User: The target is a bacterial DUF433 domain-containing protein: MDTPNPLVEIDPEKLGGTPVFFGTRVPIQNLFDCLEEGESLNQFLDQFPTVTRAQALAVLEESKQRLILSYARTA
The starting design is an 80-residue minibinder: SGEKKELRSLIKKGRKSRKKWKRRLREAEAAGGEASAFARREAKFMTRLFVIAIAMSEDYIENGGVPAQISFLKFLHADS

A model of the two together, with the target as the first chain:
Amino acid sequence: MDTPNPLVEIDPEKLGGTPVFFGTRVPIQNLFDCLEEGESLNQFLDQFPTVTRAQALAVLEESKQRLILSYARTA
Amino acid sequence: SGEKKELRSLIKKGRKSRKKWKRRLREAEAAGGEASAFARREAKFMTRLFVIAIAMSEDYIENGGVPAQISFLKFLHADS
């Protein structure tokens, strides 16, 4: 009955199944492209106003956790 | 406000690190071939780590938040 609020939406009818911020048509990759080019989080949010600050921060946190787990060492 | 001053210093160092890893990524992509594959993967991984850490830390300075937002950048700068 209760559904958690997902961060990411993958819908074949939206951009061919490209992962987007939930409830938007903004690819998750757009956030990382902007930040990698040196733009701020505020600049990204200004460019893609359908994405909330909370959504962007949650995606960054999730990506951080996934990166740490994928690189984790057994040493 | 020593905390914000220290954090701004770490962000500045982080931006230099991001630029360095981004340059190494471009060099590895230009070199191509299997010999550069590990360097390319490493540089891509490190660039992404610093991108995330910087963005979270900058947001903390601007808007406050939870301490976890800045702990990652501090971790990345700790001596091994």
Where do they meet?

Model: The target's site is mostly helical, with hydrophobic Phe32, Leu35, Leu60, Leu67 and Tyr71 alongside charged Glu36, Arg53, Glu61 and Lys64. The binder lays its second helix across this surface, supported by its own Lys22 from the first helix and Phe72 from the third. All structures and binding effects here are computed estimates that experiments would have to confirm.

User: Taking the start as the working design, what is the expected outcome of R18L with A55F?

Model: Probably much diminished binding. Binder Arg18, in the first helix, only grazes target Leu35 and Gly38, while binder Ala55, in the second, rests against that same leucine. The variant has no reliable bound arrangement. A phenyl ring may not fit where a methyl group sits, but this step cannot separate the changes. Neither is kept.

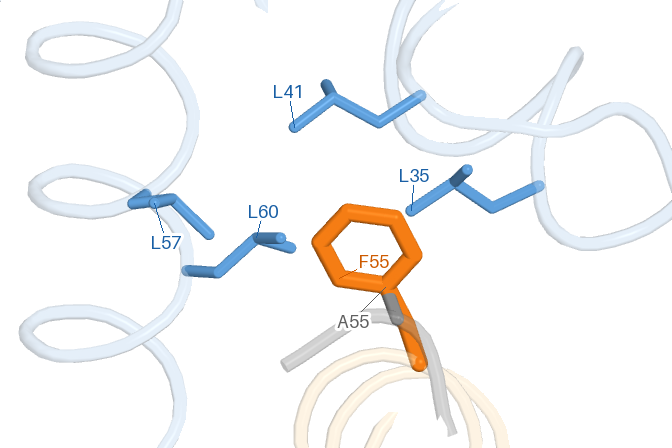
A55F is shown with the old side chain gray, the new one orange, and target Leu35, Leu41, Leu57 and Leu60 blue. Dashes in these pictures mark polar contacts in a single prediction; the text counts only contacts that most of the models share.

User: Does D59Y disrupt association with the target?

Model: Yes, association is predicted to be severely disrupted. Binder Asp59, late in the second helix, forms a salt bridge with target Arg53 and touches target Leu57. With tyrosine, the binder cannot be placed with confidence. Lost charge, added bulk or both could be responsible, and aspartate stays.

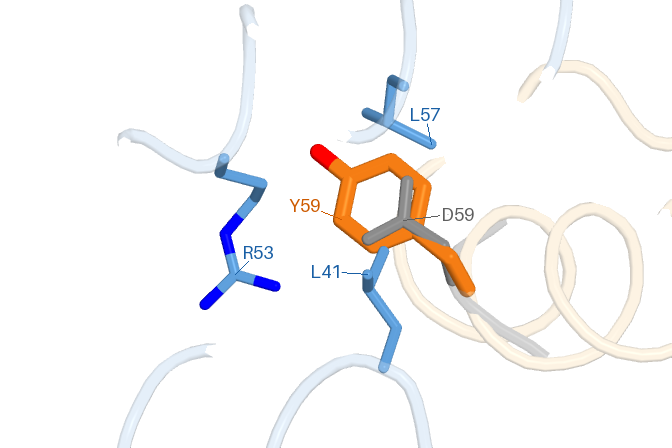
D59Y is shown with target Leu41, Arg53 and Leu57.

User: Is complex formation favoured or disfavoured by V51L with I52F?

Model: Strongly disfavoured, by prediction. Midway along the binder's second helix, Val51 meets target Leu35 and Glu36, and Ile52 nestles among target Phe32, Leu60, Ser63 and Lys64. Enlarging both leaves no convincing complex. The ring may overfill an enclosed spot, though neither change is isolated. Both are dropped.

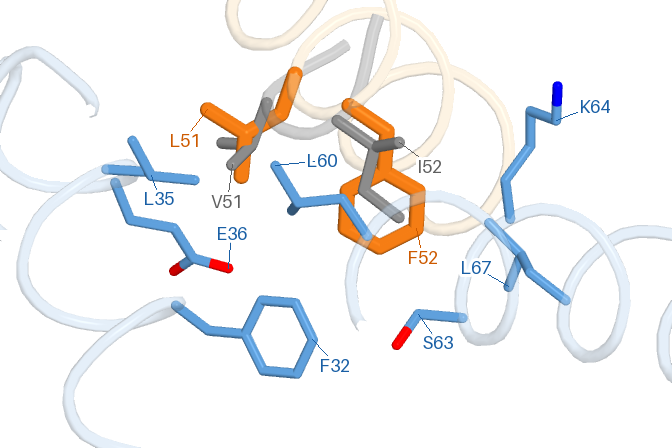
V51L and I52F are shown with target Phe32, Leu35, Glu36, Leu60, Ser63, Lys64 and Leu67.

User: Does the variant with F45I and R48L enhance binding?

Model: Yes, it enhances predicted binding. In the binder's second helix, Ile45 keeps the phenylalanine's contacts with target Leu67 and Tyr71. Binder Leu48 gives up the arginine's salt bridge to target Glu36 and its contact with target Phe32, but lies against target Glu36 and Leu67. Binder Leu49 also reaches target Lys64. Compact aliphatic side chains may seat the helix better, and the pair enters the working design with the credit shared.

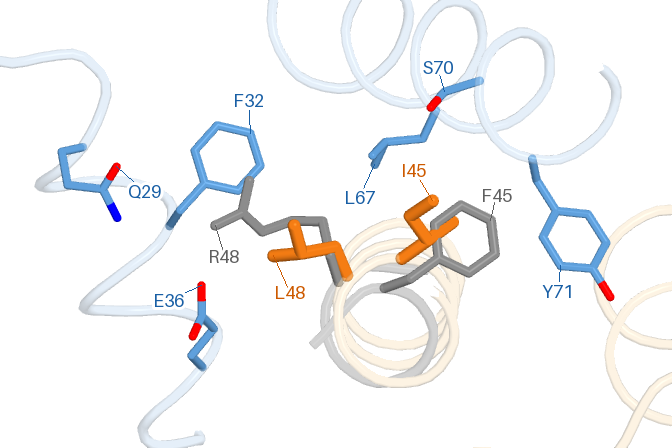
F45I and R48L are shown with target Phe32, Glu36, Leu67 and Tyr71.

User: Does L49H weaken or strengthen binding?

Model: It greatly weakens modelled binding. Binder Leu49, in the second helix, touches target Lys64 and Leu67, and histidine retains only the latter. Binder Ile45 also loses target Leu67 and Tyr71, and binder Leu48 loses target Leu67. A polar ring seems to unsettle this whole hydrophobic patch, so leucine stays.

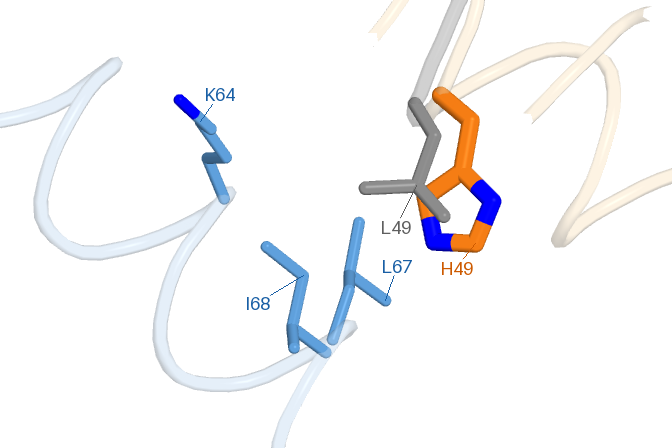
L49H is shown with target Lys64, Leu67 and Ile68.

User: What is the net effect of giving the working design A55M?

Model: A large net loss in computed binding. Binder Ala55 sits against target Leu35, whereas the methionine variant finds no dependable placement. Methionine is flexible and hydrophobic, which would normally suit a leucine neighbour, so size is the likely problem. Alanine remains.

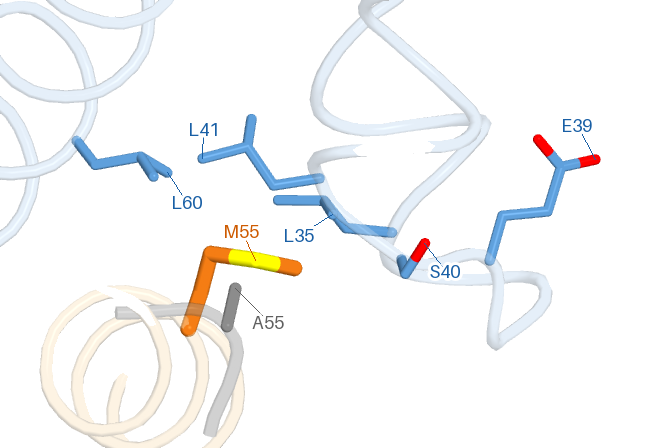
A55M is shown with target Leu35, Glu39, Ser40, Leu41 and Leu60.

User: What is the expected outcome of I45R?

Model: Probably unchanged binding. Like the isoleucine, binder Arg45 leans on target Leu67 and Tyr71, presumably through its aliphatic stem. It adds a hydrogen bond to the backbone of target Leu67, while binder Leu49 loses target Lys64. The position appears tolerant, but without a gain the working design keeps Ile45.

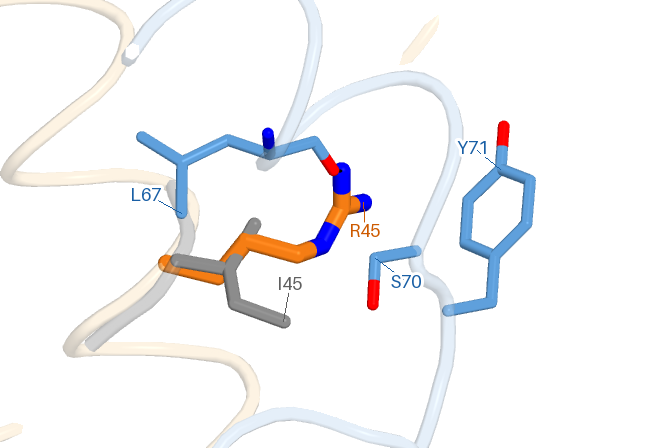
I45R is shown with target Leu67, Ser70 and Tyr71.

User: Does A55W disrupt association?

Model: Yes, the prediction is a severe disruption. The small contact between binder Ala55 and target Leu35 gives way to a complex too uncertain to interpret. Tryptophan's double ring probably holds the helix away from the surface, in keeping with the methionine result. It is not adopted.

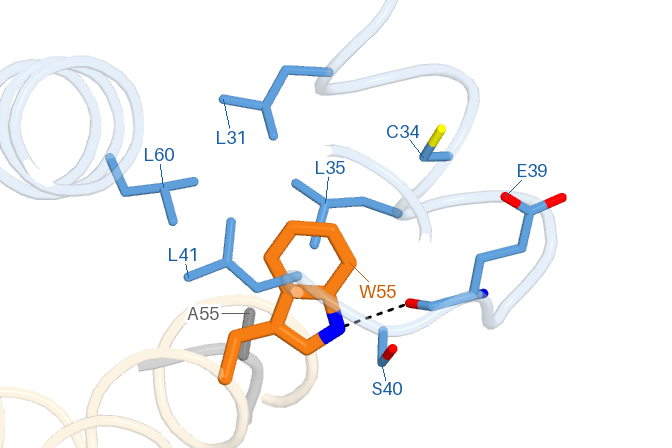
A55W is shown with target Leu31, Cys34, Leu35, Leu41 and Leu60.

User: Is complex formation favoured or disfavoured by V51R?

Model: Heavily disfavoured in the modelling. Binder Val51 covers target Leu35 and Glu36. Arginine could in principle pair with that glutamate, yet no trustworthy bound structure emerges. Burying a long, charged side chain beside the leucine may cost too much. Valine stays.

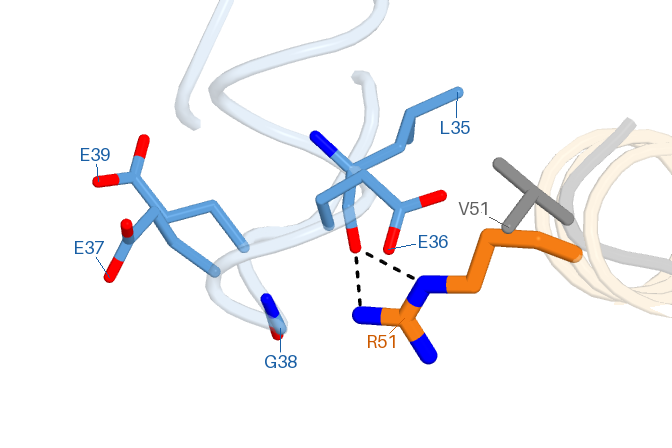
V51R is shown with target Leu35, Glu36, Glu37, Gly38 and Glu39.

User: Does K22N enhance binding?

Model: No, predicted binding is essentially unaltered. Binder Lys22 reaches from the first helix to hydrogen-bond with the backbone of target Glu36, and the shorter asparagine makes no lasting contact. The bond seems to contribute little, perhaps because water can replace it. The working design retains lysine.

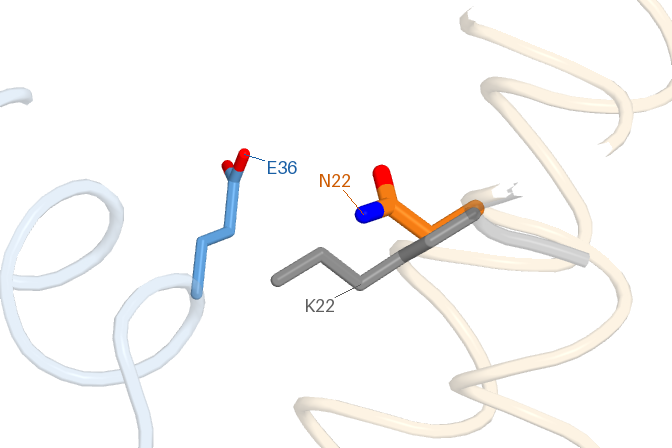
K22N is shown with target Glu36.

User: Does A55R with Q69D weaken or strengthen binding?

Model: It sharply weakens expected binding. Binder Ala55 touches target Leu35, while binder Gln69, in the third helix, has no stable target contact. The variant cannot be positioned reliably. Arginine is the likelier cause, given the other large replacements of this alanine, but the aspartate is not ruled out. Both are discarded.

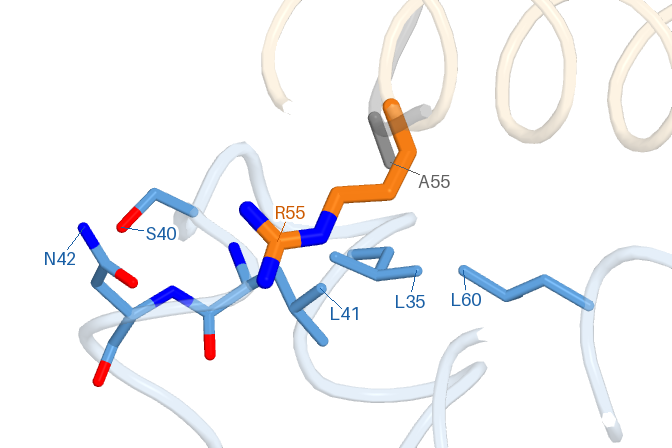
A55R is shown with the variant laid onto the earlier design's pose, beside target Leu35, Ser40, Leu41, Asn42 and Leu60.

User: What is the net effect of F38V with F72K?

Model: A large predicted loss in binding. Binder Phe38, in the second helix, brushes target Thr74, and valine loses that touch. Binder Phe72, in the third, lies against target Lys64 and Ile68. Lysine there gains a salt bridge with target Glu61 and still touches target Lys64, but brings like charges together and loses target Ile68. Repulsion and lost hydrophobic packing may outweigh the bridge, although the changes are not separated here. Neither carries forward.

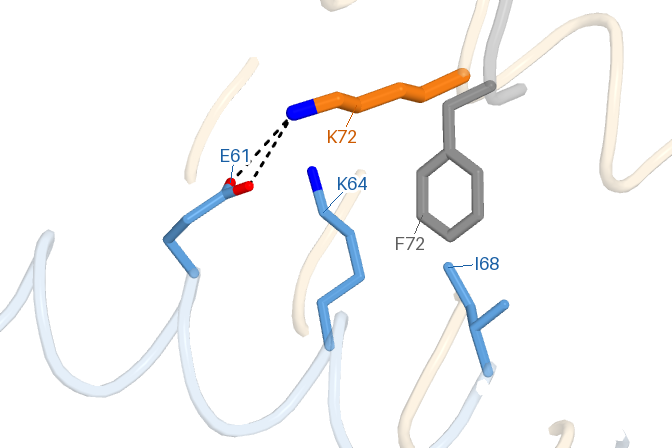
F72K is shown with target Glu61, Lys64 and Ile68.

User: What is the expected outcome of V51M?

Model: Probably little change in binding. Binder Met51 preserves the valine's contacts with target Leu35 and Glu36 and extends to target Phe32. This position can apparently accommodate a longer, flexible hydrophobic side chain, but the added contact brings no clear benefit. Valine is retained.

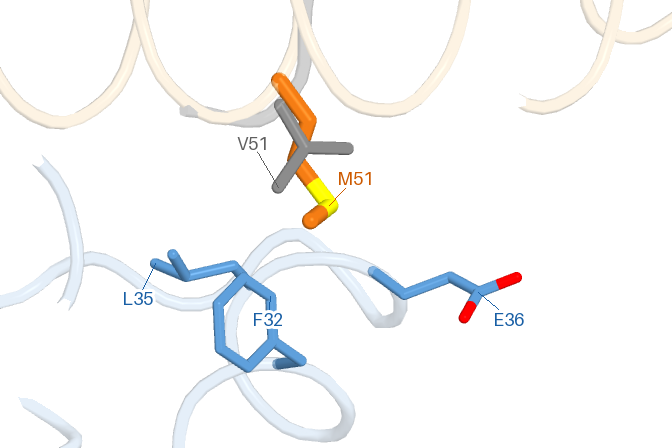
V51M is shown with target Phe32, Leu35 and Glu36.

User: Does T47Y disrupt association?

Model: No, association is predicted to be promoted. Binder Thr47, in the second helix, touches target Glu36 in the starting design but has no consistent partner in the working design. Tyrosine both rests against that glutamate and hydrogen-bonds to it, plausibly because the ring spans the gap and presents a hydroxyl. Tyr47 joins the working design.

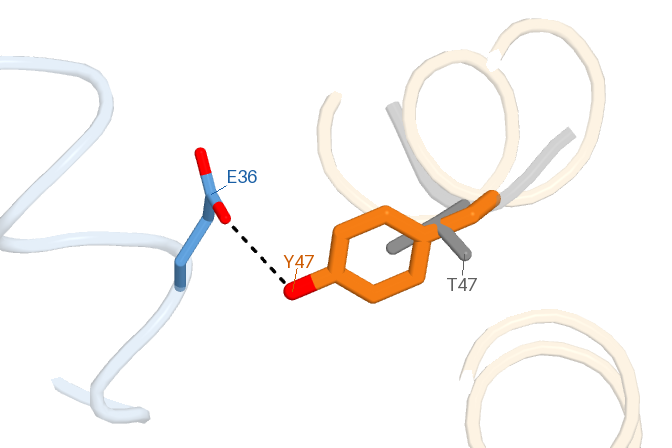
T47Y is shown with target Glu36.

User: Is complex formation favoured or disfavoured by F38G?

Model: Neither; computed formation is about the same. Glycine removes the faint contact between binder Phe38 and target Thr74, while binder Phe72 picks up target Ile68 again. The removed ring looks dispensable, which suggests that F72K drives the loss when paired with F38V. The working design keeps Phe38.

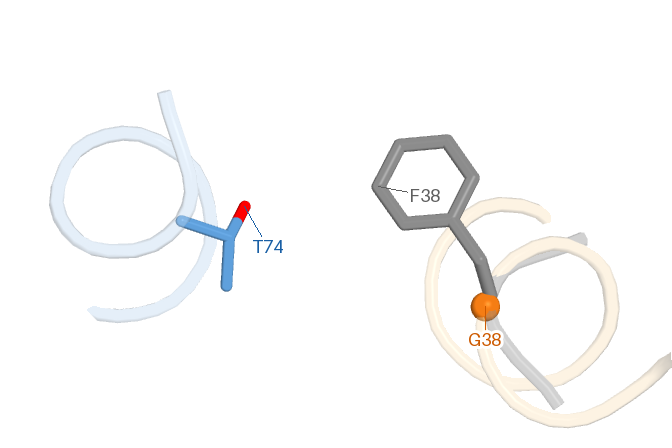
F38G is shown with target Thr74.

User: Does Y60A enhance binding?

Model: Yes, it enhances modelled binding. Neither tyrosine nor alanine at this spot in the binder's second helix makes a persistent target contact, so the contacts do not explain the gain. Ala60 is carried forward.

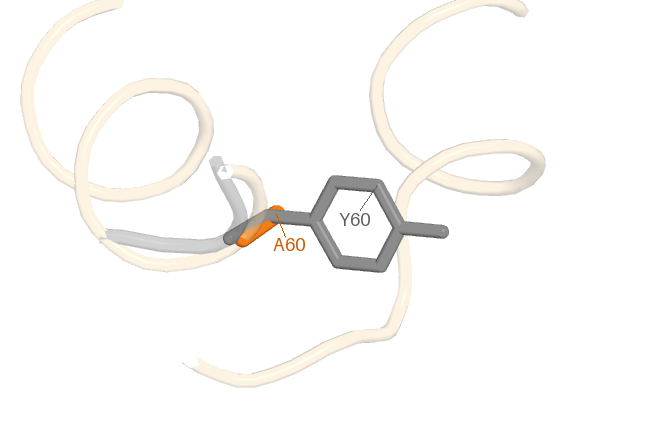
Y60A is shown with no target residue close enough to be drawn.

User: Does F38L with V51K weaken or strengthen binding?

Model: It weakens predicted binding by a wide margin. Binder Phe38 skims target Thr74 and binder Val51 sits on target Leu35 and Glu36, but the variant yields no credible complex. Since F38G is tolerated and V51R is not, the lysine's charge is the main suspect, though this step does not isolate it. Both changes are set aside.

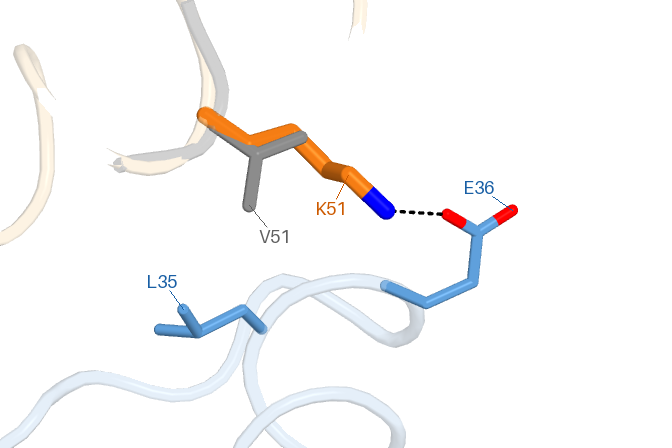
V51K is shown with target Leu35 and Glu36.

User: What is the net effect of D59N?

Model: No appreciable net effect is predicted. Binder Asp59 touches target Leu41 and Leu57 and forms a salt bridge with target Arg53. Asparagine keeps both leucine contacts and hydrogen-bonds to the arginine instead. Taken with D59Y, this suggests that compact shape and polarity matter more than charge. Aspartate stays.

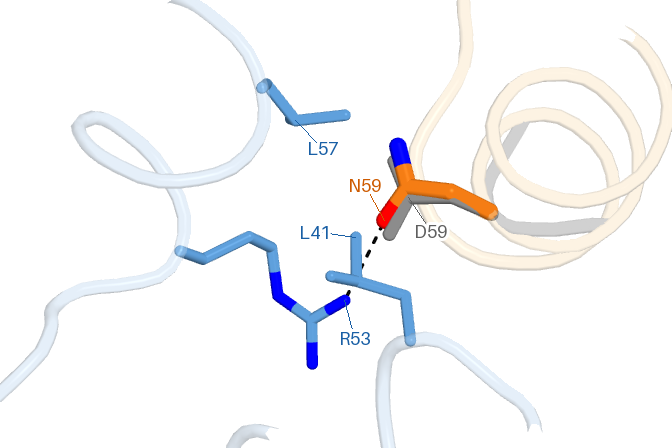
D59N is shown with target Leu41, Arg53 and Leu57.

User: Which design is best overall?

Model: The one carrying F45I, T47Y, R48L and Y60A: SGEKKELRSLIKKGRKSRKKWKRRLREAEAAGGEASAFARREAKIMYLLFVIAIAMSEDAIENGGVPAQISFLKFLHADS
It is predicted to bind far better than the start, and its interface is modelled with confidence.

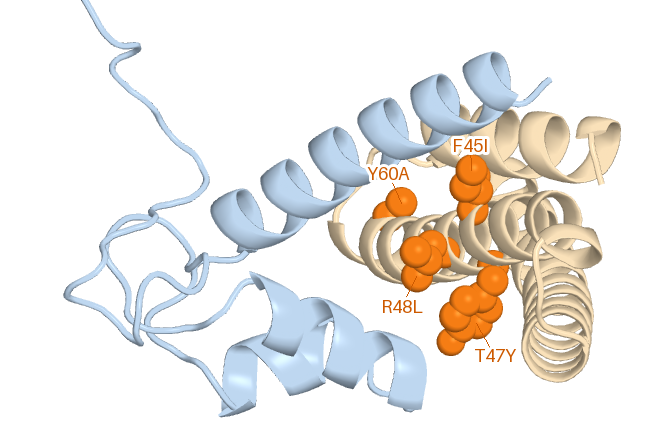
The whole final complex is shown with the target pale blue, the binder pale orange, and side chains that differ from the start as orange spheres.

User: What does this target want from a binder?

Model: The predictions favour a closely seated helix with a mostly aliphatic face. Binder Ile45, Leu48 and Leu49 gather around target Leu67, binder Ile52 and Met56 meet target Leu60, and binder Val51 and Ala55 cover target Leu35. Binder position 55 needs to stay small, and positions 49 and 51 hydrophobic. There is some latitude, since 51 accepts methionine and 45 accepts arginine.

Around that face, they favour binder Tyr47 hydrogen-bonding to target Glu36, aspartate or asparagine at binder position 59 facing target Arg53, and probably a hydrophobic residue such as binder Phe72 beside target Lys64. Alanine is preferred to tyrosine at binder position 60, for no reason visible in the contacts.

On the binder, they argue against bulk at 55, positive charge at 51, histidine at 49 and tyrosine at 59. Phenylalanine at 52 and lysine at 72 also look risky, though that evidence comes only from paired changes.